# Designing a minibinder for a DUF1330 protein

The target is a DUF1330 domain-containing protein from Alteromonadales.

Target sequence: MKCYVITNYSVDQNKLDEYLEYTKKATEITTKFGGRLLVASQENQVVEGHPENIIAVIEFDSKEQAQMWYTSEEYTAIKDLRTKVTIAGWLIFSDEFKL

Starting binder: MELRRYFFILLVEVVEEEAEEVAERFRAAVERVVERRGVKEYHLNVLVPGDPLLVIGYIRAASEEAYRELKRELERIAEEARRRYRRARRRRRR

Backbone model:
Amino acid sequence: MKCYVITNYSVDQNKLDEYLEYTKKATEITTKFGGRLLVASQENQVVEGHPENIIAVIEFDSKEQAQMWYTSEEYTAIKDLRTKVTIAGWLIFSDEFKL
Amino acid sequence: MELRRYFFILLVEVVEEEAEEVAERFRAAVERVVERRGVKEYHLNVLVPGDPLLVIGYIRAASEEAYRELKRELERIAEEARRRYRRARRRRRR
Repeated sequence: MKCYVITNYSVDQNKLDEYLEYTKKATEITTKFGGRLLVASQENQVVEGHPENIIAVIEFDSKEQAQMWYTSEEYTAIKDLRTKVTIAGWLIFSDEFKL
Repeated sequence: MELRRYFFILLVEVVEEEAEEVAERFRAAVERVVERRGVKEYHLNVLVPGDPLLVIGYIRAASEEAYRELKRELERIAEEARRRYRRARRRRRR
């Protein structure tokens, strides 16, 4: 059963270099843990509500794999970098819906 | 007048064996615009987070014109790569 990591955030425009370093490291770590990037966009059509401008979606083969990624030493080492470069946002796990 | 940072992000499905060539086309396109428009500084990552390429970066420029030209070039490359990806997938479909 697939698990989706869904995140919505905005980036401090004065810290774009740090953000880009984060994305380089995060991409390598995500790939190592079997994550597949399905969405990465700043040009989202807002139909209703007030989301931040960036949305990303990462697919993992299971919630366990997503948790291994999120709690890994590698990702844990860069979590603070992500927090420092973002102004606002959130990150959730959402399981694939199957009936 | 004050220089501005123009951020861009594209996620591009590519034929796996063409990924390195397509990545170089993105890098070359950014370099051409930077040179032609006198962009003061830029930062570019072309990353492979699994199957699609992630093209993410910024340019710091005095005018939005440099950014608009850059977007047009990146979108053209992305559309070509996606078209080849869709064609290749159709031929391999079983």

All structures and binding effects here come from computation, not measurement.

## L54V+I56L

Problem: Could L54V+I56L give the binder a tighter hold on the target?

Solution: No, the predicted hold is far looser. On the binder's third strand, L54 packs against target L37, which the shorter valine only grazes. Leucine at 56 keeps target L20 and T23 but loses Y19. Shape seems to matter even among hydrophobic side chains.

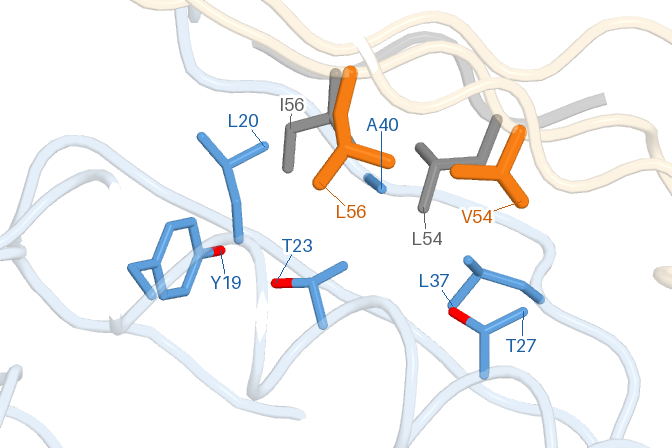
L54V+I56L near target Y19, L20, T23 and L37, with old side chains gray, new ones orange and target residues blue. The close-ups each come from a single predicted structure, whose polar contacts are dashed; only those that persist from model to model count as bonds in the text.

## L11Y+Y58R

Problem: Is the L11Y+Y58R candidate worse at binding than the running best?

Solution: Yes, it is predicted to be far worse. Binder L11 originally covers target L37, L38 and V39, while Y58 lies against L16 and L20 and hydrogen-bonds to D17. The candidate cannot be placed reliably, so its contacts offer no explanation.

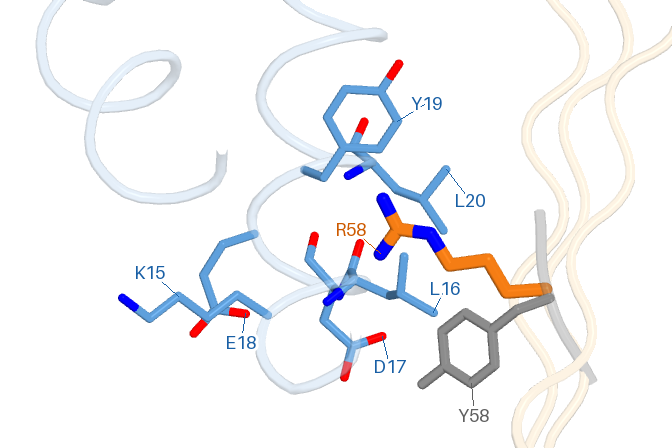
Y58R, overlaid on the earlier design's pose, near target L16, D17 and L20.

## I9M+P52Q

Problem: How does I9M+P52Q affect recognition of the target?

Solution: Predicted recognition improves. On the first strand, flexible M9 keeps target A40 and S41 and trades Q42 for I54. Where proline only brushed target L37, Q52 hydrogen-bonds to its backbone and packs against R36. Binder E13 and D51 also gain salt bridges to R36. Either substitution may be responsible, and both carry forward into the running best.

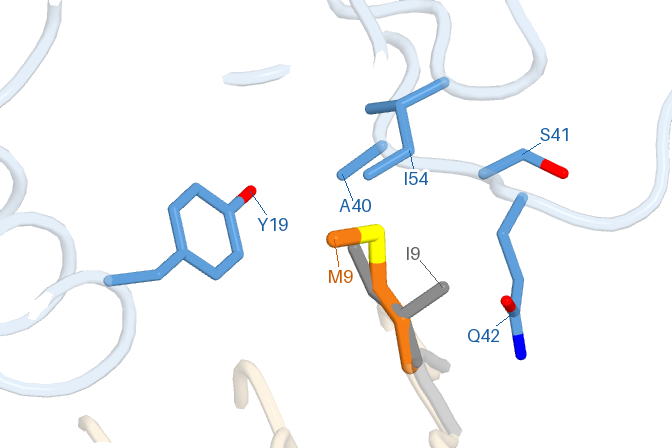
I9M beside target A40, S41, Q42 and I54.

## L11V+H43R

Problem: Could L11V+H43R tighten the binder's hold?

Solution: No, the modelled hold loosens. The shorter V11 loses target L38. On the second strand, H43 hydrogen-bonds to and packs against target D17; arginine replaces this with a salt bridge and keeps L20. The charge pair apparently does not repay the lost packing.

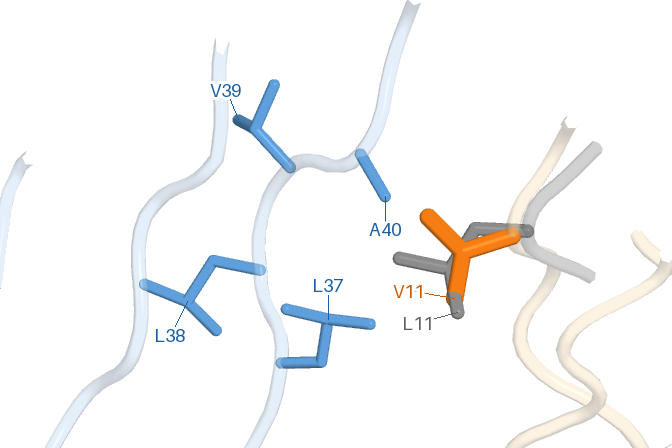
L11V against target L37, L38, V39 and A40.

## R5N+Y58K

Problem: Does R5N+Y58K bind less well than the running best?

Solution: No, the predictions are comparable, and the running best stays. Binder N5 touches target L16 as arginine did. K58 keeps target L16 and L20 and forms a salt bridge with D17, so its hydrocarbon stem and charged tip may stand in for tyrosine's ring and hydroxyl.

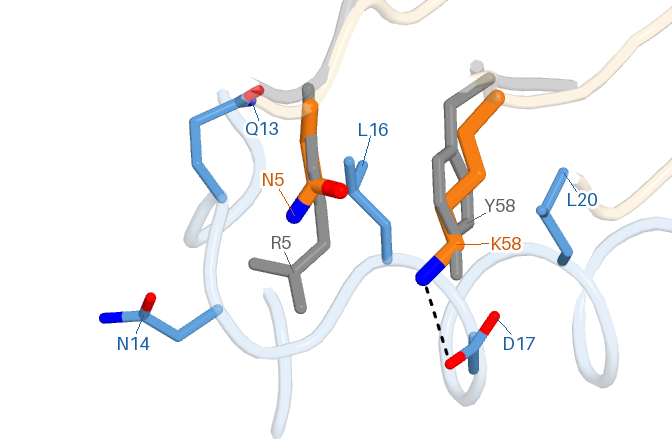
R5N+Y58K near target L16, D17 and L20.

## R5N+L11V

Problem: What does R5N+L11V do to recognition?

Solution: Predicted recognition suffers greatly. Binder N5 keeps target L16 and adds a hydrogen bond to the Q13 backbone, but V11 retains only L37, losing L38, V39 and A40. Since R5N is tolerated alongside Y58K, valine is the likelier cause.

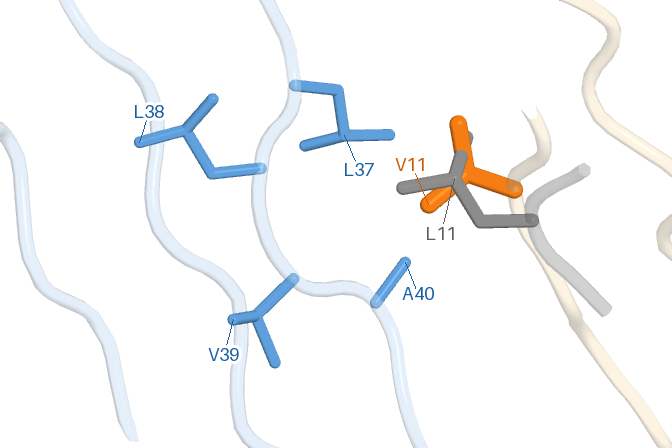
L11V beside target L37, L38, V39 and A40.

## F7Y+L47K

Problem: Could F7Y+L47K strengthen the hold on the target?

Solution: No, the computed hold is much weaker. Binder Y7 gains target Q13 and I54 and a hydrogen bond to N53, but leaves Y19. Binder K47 gives up leucine's packing on target K24 and forms a salt bridge with E28, while H43 loses target D17. The new polar contacts may come at the expense of fit.

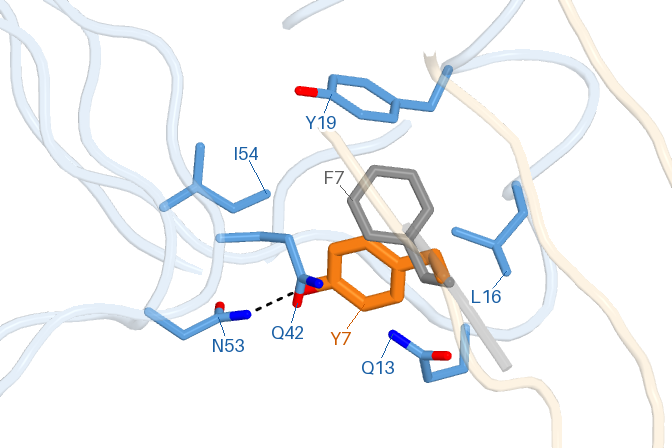
F7Y among target Q13, L16, Y19, Q42, N53 and I54.

## N45E+G57Y

Problem: Is N45E+G57Y a poorer binder than the running best?

Solution: Yes, far poorer in the prediction. Binder N45 hydrogen-bonds to the backbone of target L20; glutamate, which has no side-chain donor, merely packs there. Tyrosine replacing glycine at 57 finds no stable target contact, and its bulk might disturb the binder's third strand.

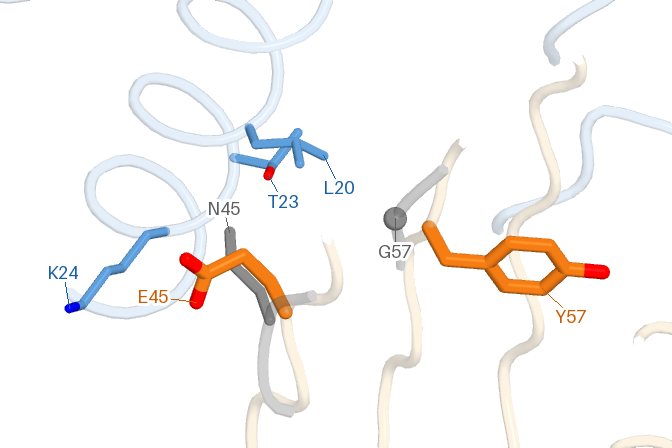
N45E+G57Y near target L20, T23 and K24.

## F7Y+H43R

Problem: How well does the binder recognise the target with F7Y+H43R?

Solution: Less well, by prediction. Binder Y7 keeps phenylalanine's contacts and adds target I54, which binder M9 loses. R43 again trades histidine's hydrogen bond and packing at target D17 for a salt bridge. These modest changes do not clearly explain the decline.

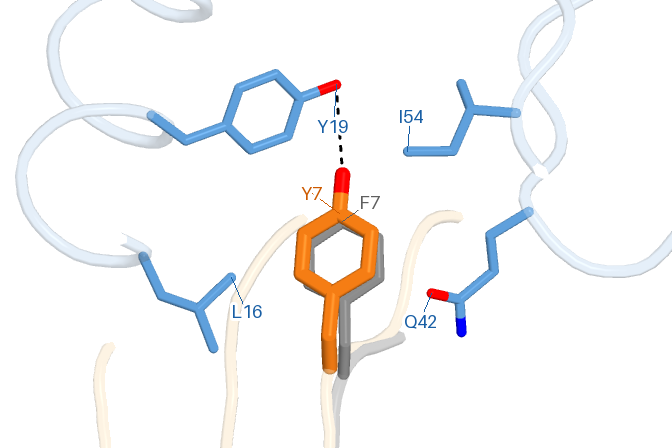
F7Y beside target L16, Y19, Q42 and I54.

## F7M+L54W

Problem: Could F7M+L54W make the hold tighter?

Solution: No, the predicted hold stays similar, and neither substitution is kept. Binder M7 retains target Y19 and the backbone hydrogen bond to Q42 but loses packing on L16 and Q42. Binder W54 fills space against target T23, L37 and A40, where the running best's leucine makes little contact. The changes may offset each other, or both be neutral.

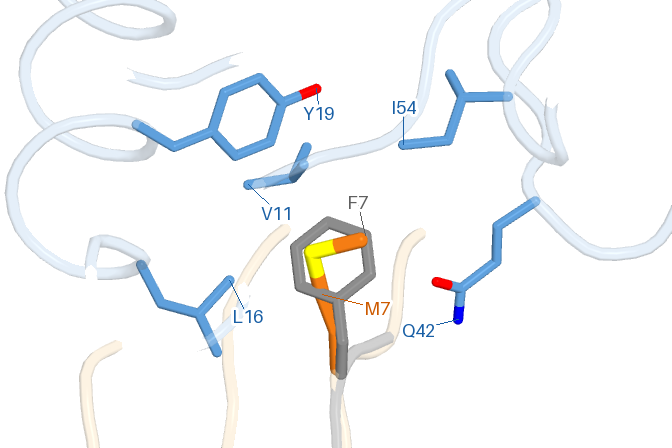
F7M near target L16, Y19 and Q42.

## L11Q+Y58F

Problem: Is L11Q+Y58F worse at binding than the running best?

Solution: Yes, the modelled binding is much worse. Polar Q11 keeps only target A40, abandoning the hydrophobic stretch from L37 to V39. F58 packs as tyrosine did but lacks the hydroxyl that bonds to target D17, and binder H43 loses D17 too. Both losses plausibly contribute.

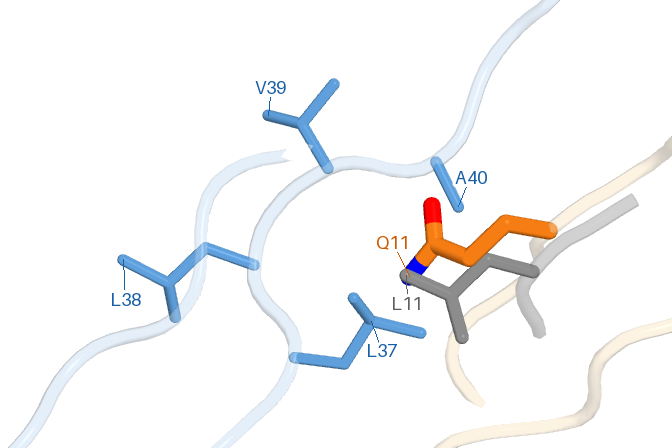
L11Q beside target L37, L38, V39 and A40.

## F7Y+F8T

Problem: What effect does F7Y+F8T have on recognition?

Solution: Predicted recognition falls steeply. Binder Y7 keeps target L16 and Q42 but loses Y19. Position 8 only skims target Q42 before and after, so any harm from threonine may arise within the binder's fold. Tyrosine at 7 has now fared poorly with three different partners, though it is never tried alone.

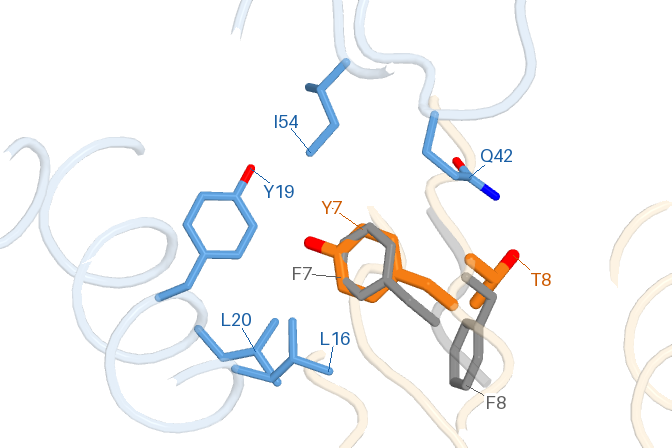
F7Y+F8T near target L16, Y19 and Q42.

## E13A+Y58E

Problem: Could E13A+Y58E give a firmer hold?

Solution: No, the expected hold is far looser. Alanine removes binder E13's salt bridge to target R36. E58 keeps only target L16, losing L20 and D17, and binder H43 loses its hydrogen bond to D17. A negative charge probably sits badly near that aspartate.

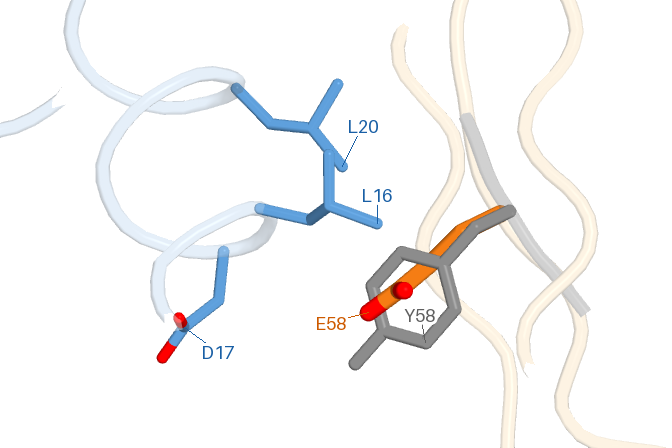
Y58E near target L16, D17 and L20.

## L11G+H43R

Problem: Does L11G+H43R bind more weakly than the running best?

Solution: Yes, predicted binding is weaker. Without a side chain, binder G11 loses target L37, L38 and V39 and scarcely meets A40. R43 again swaps histidine's hydrogen bond for a salt bridge with target D17. The contacts do not explain why removing leucine's whole side chain costs less here than some milder changes do.

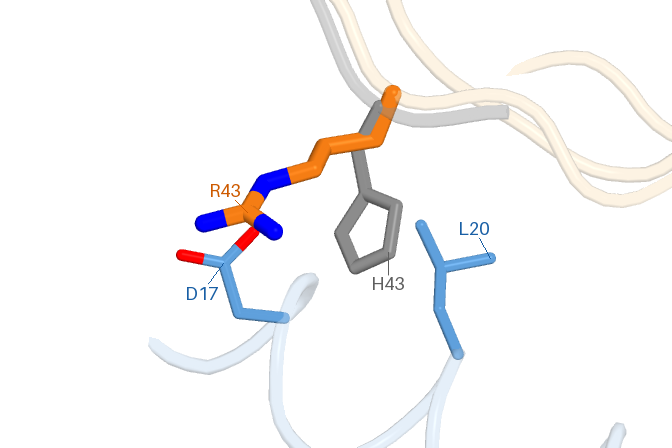
H43R beside target D17 and L20.

## Q52E+K71Q

Problem: How does recognition respond to Q52E+K71Q?

Solution: It suffers in the prediction. Glutamate at 52 might seem suited to target R36, yet it loses glutamine's packing there and, lacking the amide donor, the hydrogen bond to target L37's backbone. The salt bridges from binder E13 and D51 to R36 vanish too. On the binder's second helix, Q71 reduces lysine's salt bridge with target E43 to a hydrogen bond.

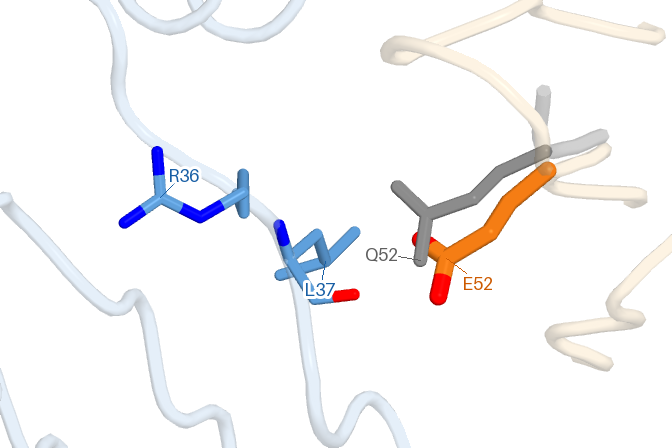
Q52E near target R36 and L37.

## F7L+L53I

Problem: Could F7L+L53I give the binder a tighter hold?

Solution: Yes, the predicted hold is tighter, and both substitutions are kept. Binder L7 retains target Y19 and the backbone hydrogen bond to Q42, while giving up packing on L16 and Q42. Neighbouring M9 gains packing and a backbone hydrogen bond with Q42. Position 53 has no lasting target contact either way, though isoleucine may stabilise its strand. The contacts do not settle the cause, since M9 makes the same gains in some weaker candidates.

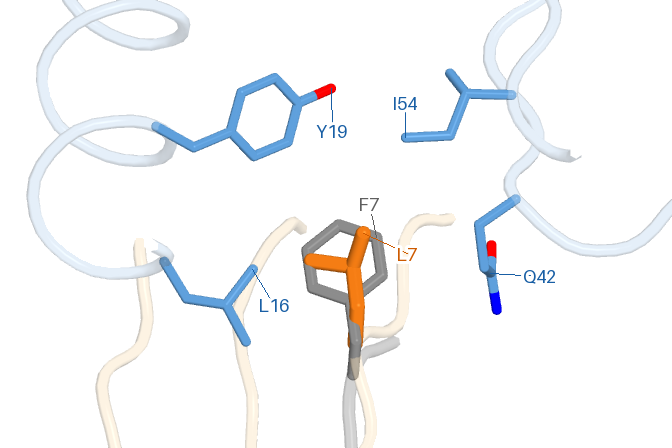
F7L near target L16, Y19, Q42 and I54.

## What this target wants from a binder

The best design overall carries I9M+P52Q and F7L+L53I. It is predicted to bind better than the start, with a confidently modelled interface.

Final binder: MELRRYLFMLLVEVVEEEAEEVAERFRAAVERVVERRGVKEYHLNVLVPGDQILVIGYIRAASEEAYRELKRELERIAEEARRRYRRARRRRRR

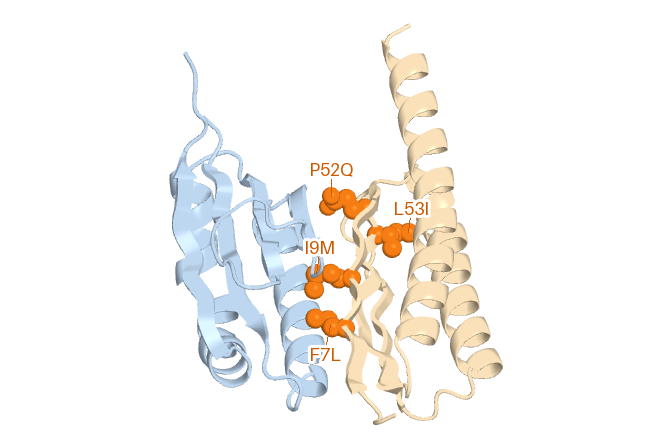
The final complex, with the target pale blue, the binder pale orange and substituted side chains as orange spheres.

Because substitutions come in pairs, preferences at single positions are inferences. The predictions favor a hydrophobic first strand: binder L7 on target Y19, M9 on A40, S41, Q42 and I54, and L11 on L37 to V39, with backbone hydrogen bonds from positions 7 and 9 to target Q42. Every candidate that replaces L11 does worse.

Against the target's helical face, they favor binder L47 on K24 and T27, I56 on Y19, L20 and T23, and the N45 amide on the L20 backbone. Target D17 is served by hydrogen bonds from binder H43 and Y58. Lysine appears tolerable at 58, as does tryptophan for binder L54 near target L37.

At the edges, they favor acidic binder E13 and D51 by target R36, neutral Q52 at the L37 backbone, and basic K71 by target E43.

They disfavor candidates with tyrosine at binder position 7 or 57, arginine at 43, glutamate at 45, 52 or 58, or arginine or phenylalanine at 58. They also disfavor those with lysine at 47 or the L54V+I56L pair. A new salt bridge is no assurance of a predicted gain, especially when existing packing is lost.